Mutations in a minibinder against a DUF861 domain-containing protein

The starting design was a 94-residue minibinder that rested two helices against a DUF861 domain-containing protein from Actinomycetes. All structures and effects on binding reported here came from computation rather than experiment.

Target sequence: MIELSVATEDLSLPEDYPLENVLYGTPAAKVQWLRTSTQGEGQLYVGVFTCEPCGVEDELLGDESVYMLEGRMTVEVIGGESVSLGAGDMASFPKGTKTVVHVHEPIKKFFVISG

Starting binder sequence: DVEREYRRLKGRLQFYENFIFRPKRGRIQALEAALASGDDDAETREELEERLARTKETLERFEERFREILPRFLRVRRRRRRRRRRRGGRRRRQ

Co-folded model of the target and the binder:
């Protein structure tokens, strides 16, 4: 069994992350940053994101990969298939993906955005 | 380490600029242009005004967050610049 190791002293304090294009619910999202720099080319953002139940439209401005730590959400991909994610599930979406995200239970996800 | 903190804070501010401010400011400009022309057949005037208001409100909330981070970044940048001035005094001419 591979134990997940997190450098918790490197996480930022939680900060509110305003959501745009909220379709329903009262959005309350927060982000904690683990990494916001890279030695290479491009941009890399890694962190933990939490969100209370809501529906929101979003378009990805970078490639985004997620691992669900808690909760349930469904990612409705415009022009593609919907993906339902619960704790332990993973997904990766390319830059430019247009989505409607349905947060069914309070979520906590680990994310990587590159692009 | 001052260099590590500098890179992290710079990256956070760059995230706001590249993923938030620039795209939303562009959207605001486009929405304002559509309202001024009256020539948007995809949406009503009321729909455009609502989208404009939402985008402006969201941008403002991110700008508040940016302003909360900026003083710390500037302090770290000044510490980093002082350290580079000490090292820079030893640069060789080419």
């Amino acid at each position: 069994m591979i134990e997940l190791s997190v450098a918790t002293e490197d996480l930022s304090l939680p900060e509110d992350y305003p959501l745009e294009n909220v379709l329903y619910g009262t959005p309350a999202a927060k982000v904690q940053w683990l990494r916001t720099s890279t030695q290479g080319e491009g941009q890399l953002y890694v962190g933990v994101f939490t969100c209370e139940p809501c529906g929101v439209e979003d378009e990805l401005l970078g490639d985004e990969s997620v691992y669900m730590l808690e909760g349930r959400m469904t990612v409705e991909v415009i022009g593609g298939e919907s993906v339902s994610l619960g704790a332990g599930d993973m997904a990766s979406f390319p830059k430019g993906t247009k989505t409607v995200v349905h947060v069914h239970e309070p979520i906590k996800k680990f994310f990587v955005i590159s692009g | 380490d001052v260099e590590r903190e500098y890179r992290r804070l710079k990256g956070r501010l760059q995230f706001y600029e590249n993923f938030i401010f620039r795209p939303k400011r562009g959207r605001i400009q486009a929405l304002e242009a559509a309202l001024a022309s009256g020539d948007d057949d995809a949406e009503t005037r009321e729909e455009l005004e609502e989208r404009l208001a939402r985008t402006k409100e969201t941008l403002e909330r991110f700008e508040e967050r940016f302003r909360e981070i900026l003083p710390r970044f500037l302090r770290v940048r000044r510490r980093r610049r002082r350290r580079r001035r000490r090292r820079g005094g030893r640069r060789r001419r080419q």

On binder helix 1, R12, F15 and F19 lay across a largely nonpolar target surface that included W33, Y45, L61 and I113. Binder helix 2 followed the target loop from E15 to E20, with F62 against target Y17 and P18. Basic binder residues formed salt bridges to target D10, E15, D16 and E20. This design served as the first lead.

Variant 1. R8E+R54E+F62W gave a predicted gain in affinity and became the current lead. On helix 1, E8 kept the backbone hydrogen bond to target T36 and added packing and hydrogen bonds along target R35 to S37, where a carboxylate can accept from hydroxyls and backbone amides. On helix 2, E54 and W62 gained hydrogen bonds to the backbone of target N21 and P18, respectively. Any of the three could have contributed.

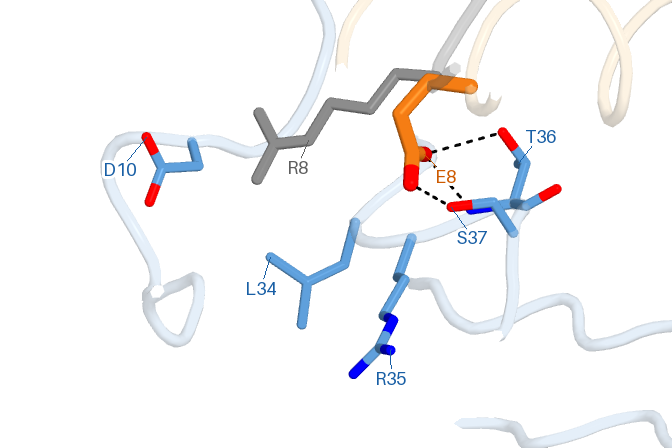
R8E near target R35, T36 and S37, with the old side chain gray, the new one orange and target residues blue. These views use one predicted model apiece and draw its polar contacts as dashes; the text follows the consensus of the predictions, so the two can differ.

Variant 2. Our model estimated that F15M+R65W greatly diminished binding, and the pair was discarded. Binder F15 had nestled against target Y17, W33 and Y45, while R65 had hydrogen-bonded to the target D16 backbone. No reliable complex emerged, so losing an aromatic ring in the first site or a charge in the second were only plausible causes.

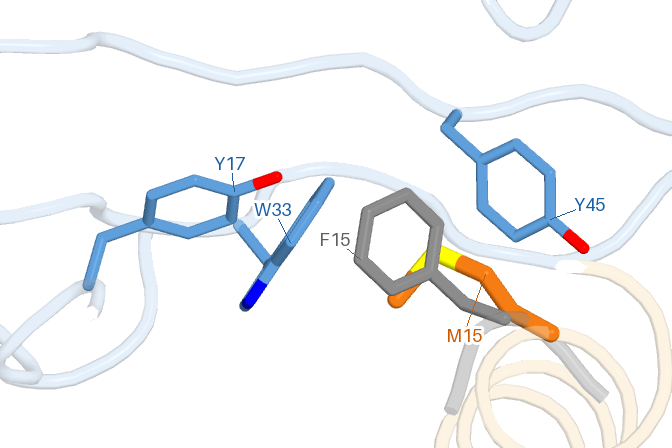
F15M with target Y17, W33 and Y45.

Variant 3. The substitution set E8K+F19E was predicted to fall far below the current lead and was dropped. The binder could not be placed with confidence. K8 presumably could not reproduce the hydrogen bonding of E8, and E19 would have brought a charge to the nonpolar patch around target L61 and I113.

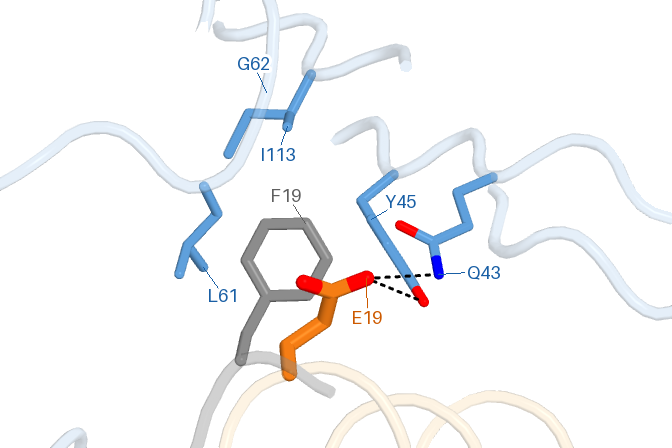
F19E with target Y45, L61, G62 and I113.

Variant 4. Carrying R61Y+W62L, the binder was predicted to bind far worse, and the lead stood. Both original helix 2 residues had touched target P18, and the variant had no dependable pose. Leucine lacks the ring and hydrogen-bond donor that W62 presented to the target loop, a possible explanation that could not be separated from R61Y.

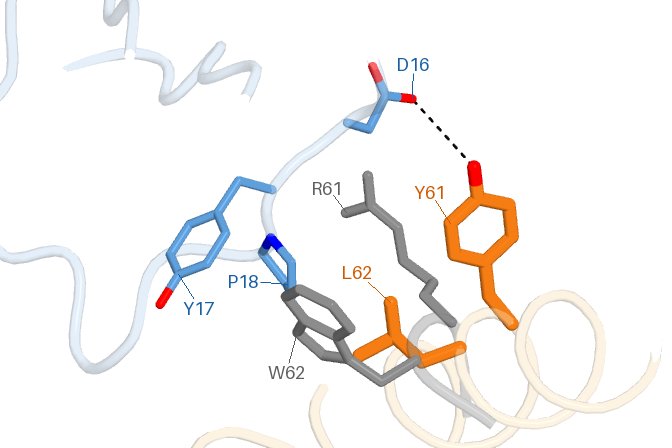
R61Y+W62L with target D16, Y17 and P18.

Variant 5. We read F19I+P23A+R27A as a large predicted loss in affinity and did not retain it. Binder F19 and P23 had both contacted target L61, and R27 had hydrogen-bonded to target N21. Trimming all three may have removed too much interface at once, although the placement was too uncertain to tell.

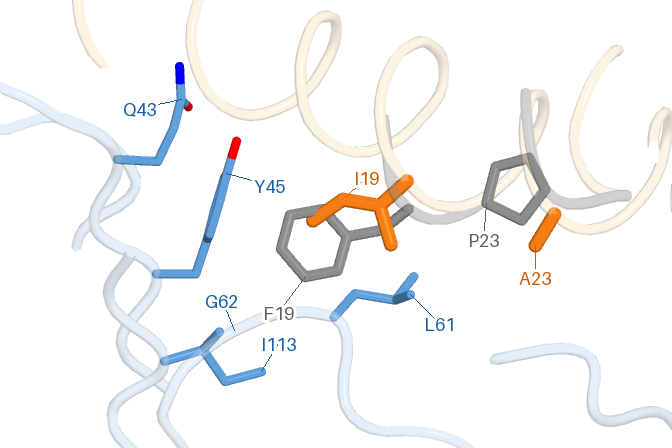
F19I+P23A near target Y45, L61 and I113.

Variant 6. The model estimated that T55S+T58V boosted binding, making this the current lead. Binder S55 preserved the hydrogen bond to target E20, while V58 leaned on E20 where threonine had met target P18. Valine may have suited the nonpolar parts of this loop, but such modest contact changes did not clearly explain the gain.

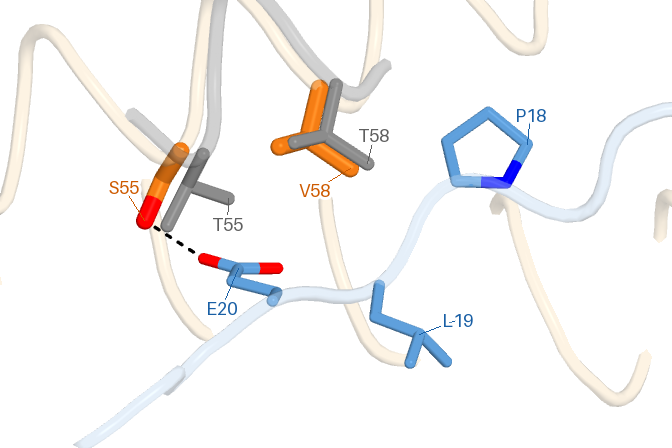
T55S+T58V with target P18, L19 and E20.

Variant 7. F19Q+R27N was predicted to match the current lead and was not adopted. Binder Q19 gave up target Y45, G62 and I113 but stayed against L61 and hydrogen-bonded to its backbone. Binder N27 lost the salt bridge to target E20. The new hydrogen bond may have compensated, and neither F19 nor R27 appeared indispensable.

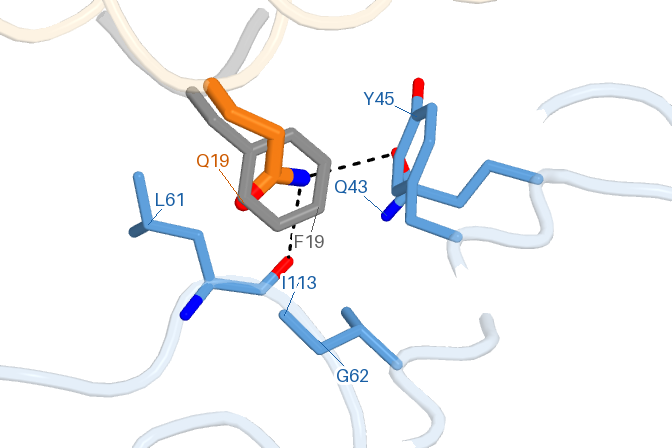
F19Q with target Y45, L61, G62 and I113.

Variant 8. With E8I+E54L, the binder was expected to bind much more weakly, so neither mutation was kept. Binder I8 retained only the backbone hydrogen bond to target T36, and L54 had no lasting contact, though E54 had itself only grazed the target in this lead. Losing the polar network at binder position 8 seemed the likelier cause.

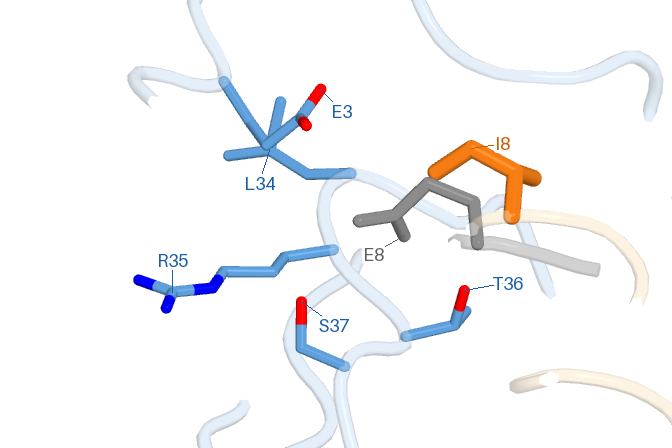
E8I with target R35, T36 and S37.

Variant 9. G11Q+N18H amounted to a predicted loss in affinity and was set aside. On helix 1, Q11 reached target T36, S37 and Y45, which glycine had at most brushed, while H18 lost the hydrogen bond from N18 to target Q43. Crowding at binder position 11 or the missing bond could have outweighed the added contact.

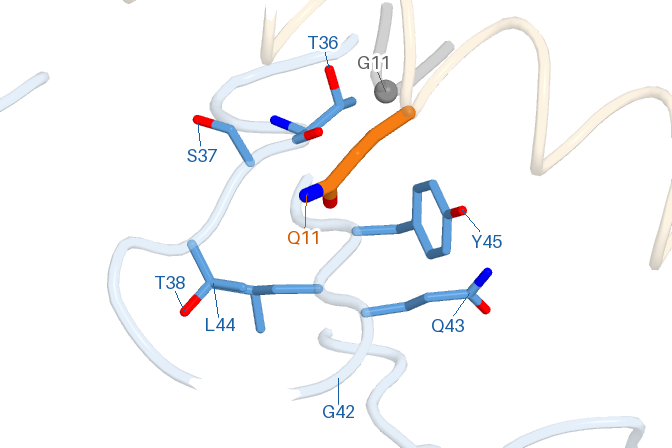
G11Q with target T36, S37 and Y45.

Variant 10. By the model's estimate, F15Y+R65K strengthened binding, and it became the current lead. Binder Y15 kept the aromatic packing and added a hydrogen bond to target Y17. Binder K65 kept the salt bridge to target E15 and also engaged the D16 backbone and P18, while V58 gained contact with target P18 and L19. A closer fit along this loop may have helped.

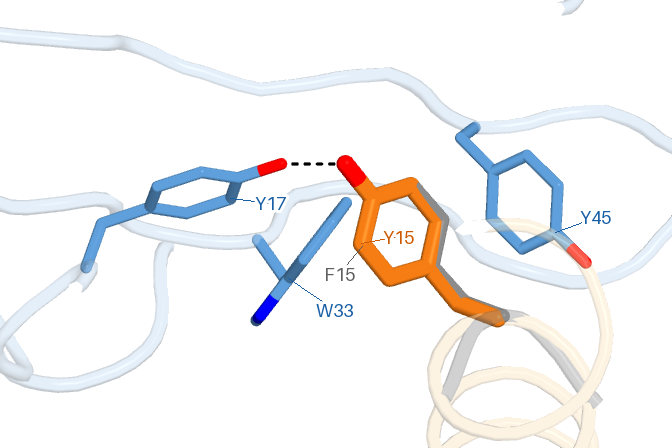
F15Y with target Y17, W33 and Y45.

Variant 11. The set E54F+K65Y underperformed the current lead in predicted binding and was rejected. Binder F54 still touched target E20 but lost the hydrogen bond to the N21 backbone. Binder Y65 merely rested against target E15, without the salt bridge. Aromatic rings seemed poor substitutes for polar partners along this acidic loop.

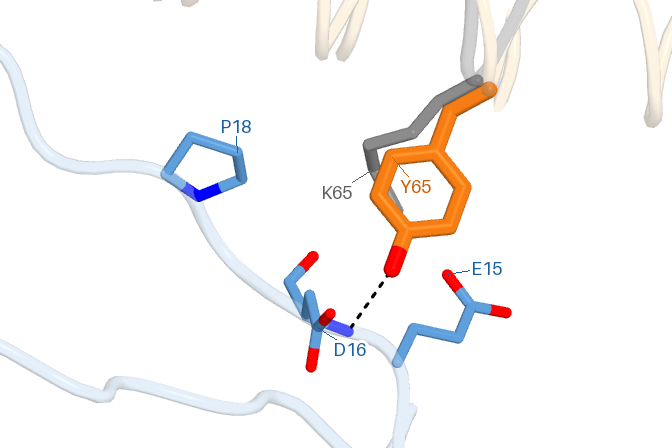
K65Y with target E15, D16 and P18.

Variant 12. Carrying R12L+Q14N, the binder was predicted to bind better and became the current lead. Binder L12 surrendered the salt bridge to target E15 but remained against W33 and T36, where a compact hydrophobic side chain plausibly fitted well. Binder position 14 stayed marginal, and G11 gained a backbone hydrogen bond to target Y45.

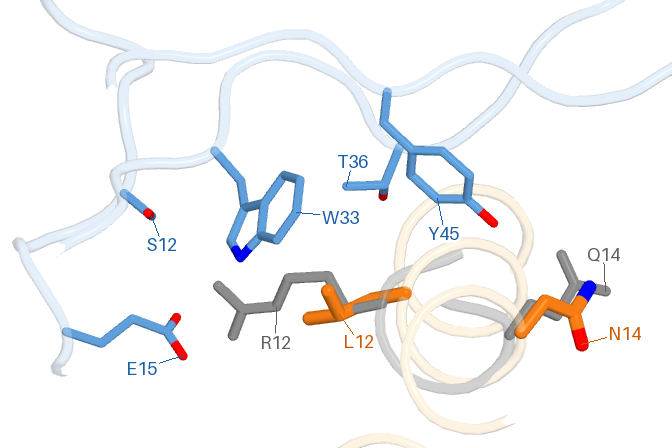
R12L+Q14N with target E15, W33, T36 and Y45.

Variant 13. Our reading of Y15F+N18D was no real difference in predicted affinity, and the lead was unchanged. Binder F15 lost the hydrogen bond to target Y17 but preserved the packing, while D18 gained a hydrogen bond to target Q43. The two effects were either small or offsetting.

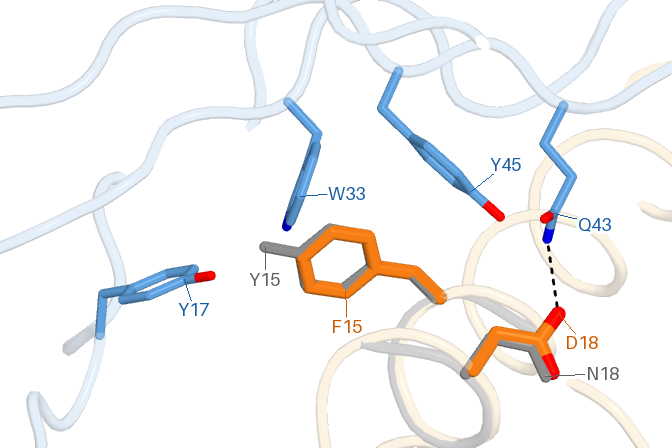
Y15F+N18D with target Y17, W33, Q43 and Y45.

Variant 14. The model estimated that G11P+L12N weakened binding, and the pair was not kept. Binder P11 lost the backbone hydrogen bond to target Y45, and N12 placed a polar group against target W33. The binder shifted, and E8 lost part of its hold on target R35 and T36. Proline, which tends to distort helices, may have driven the movement.

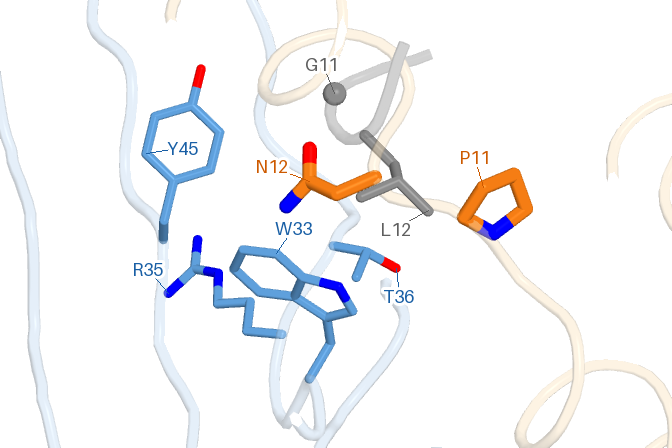
G11P+L12N with target W33, R35, T36 and Y45.

Variant 15. N14Y+Y16I was predicted to underperform the current lead and was discarded. Both helix 1 positions had been peripheral. Binder Y14 now met target Q43, I16 made no persistent contact, and F19 lost target I113. A disturbance of the neighboring packing was possible, but the contacts offered no firm explanation.

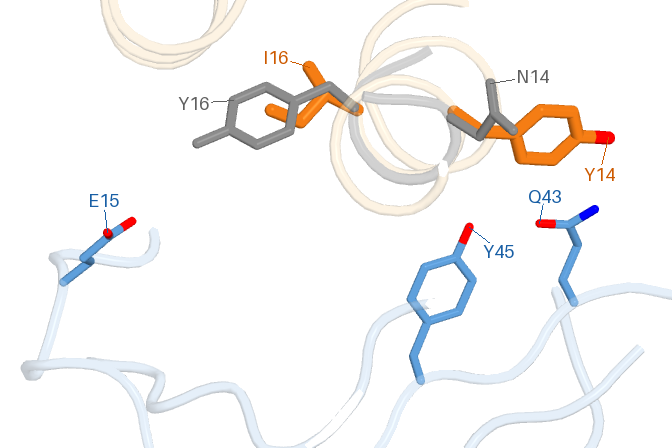
N14Y+Y16I with target E15, Q43 and Y45.

Variant 16. Bearing R7K+E54Q+V58K, the binder was expected to bind far worse, and the lead stood. Binder K7 lost the salt bridge to target E3, and Q54 lost the hydrogen bond to the target N21 backbone. Binder K58 hydrogen-bonded to the target L19 backbone but no longer packed against L19 or E20. The cost may have been spread across both helices.

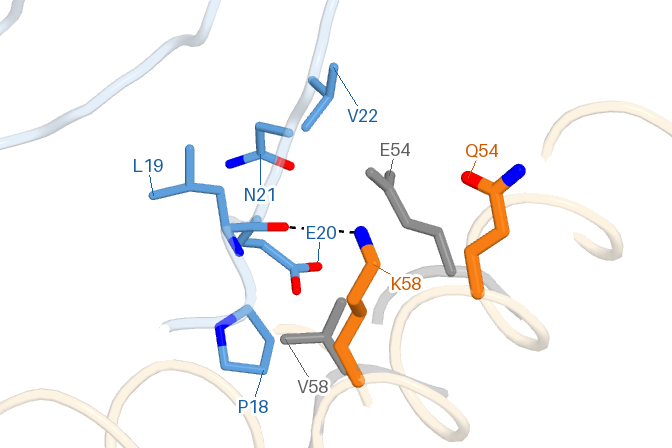
E54Q+V58K with the target loop from P18 to V22.

Variant 17. Y15F+R61Q made no real difference to predicted affinity and was not adopted. Binder F15 again lost only the hydrogen bond to target Y17, and Q61 touched target P18 as arginine had. Together with variant 13, this suggested that the ring mattered more than the hydroxyl, and that R65K may have supplied the gain in variant 10.

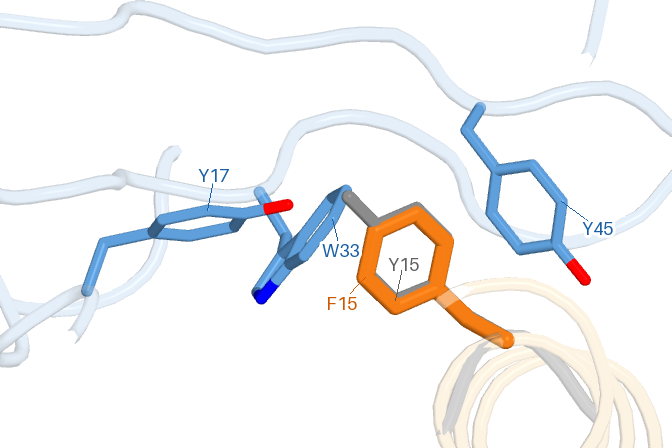
Y15F with target Y17, W33 and Y45.

Variant 18. Our model estimated that R4T+R61Q left binding essentially unchanged, so the lead was retained. Binder T4 no longer reached target E3, while Q61 again stayed against target P18. Neither arginine appeared to be needed.

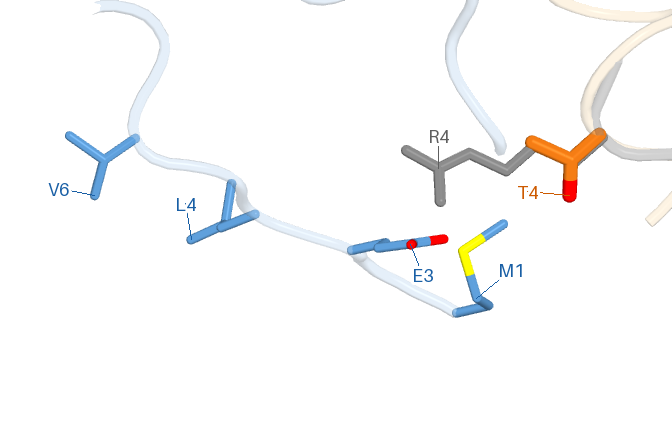
R4T with target M1, E3, L4 and V6.

The best design overall was variant 12, which carried R8E+R12L+Q14N+F15Y+R54E+T55S+T58V+F62W+R65K. It had a confidently modelled interface and was predicted to bind far better than the starting design.

Final binder sequence: DVEREYRELKGLLNYYENFIFRPKRGRIQALEAALASGDDDAETREELEERLAESKEVLERWEEKFREILPRFLRVRRRRRRRRRRRGGRRRRQ

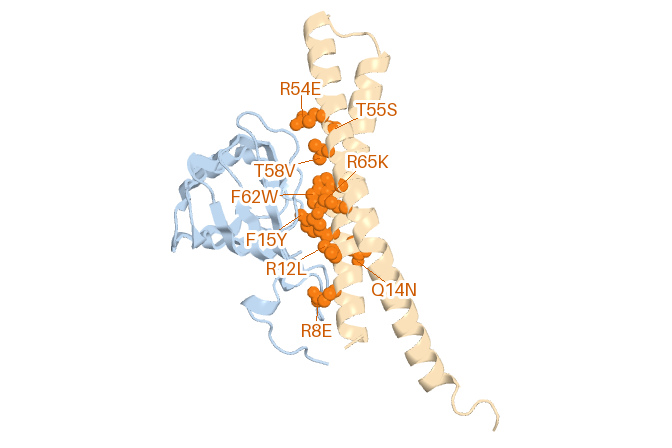
The final complex, with the target pale blue, the binder pale orange and side chains that differ from the start as orange spheres.

Because mutations were always combined, the preferences at individual positions remained inferences. On binder helix 1, the predictions favored glutamate at 8 for hydrogen bonding to target T36 and S37, glycine at 11, leucine at 12 against target W33, and phenylalanine or tyrosine at 15 among target Y17, W33 and Y45. Binder position 19 accepted phenylalanine or glutamine beside target L61.

On binder helix 2, they favored a close fit to the target's E15 to N21 loop: glutamate at 54 for the backbone, serine at 55 for target E20, valine at 58 and tryptophan at 62 around target P18, and lysine at 65 for target E15. Binder positions 4 and 61 tolerated smaller polar residues. The predictions argued against replacing the glutamate at 8 or 54, enlarging position 11, removing the ring at 15 or 62, placing a charge at 19 or 58, and putting an aromatic residue at 65.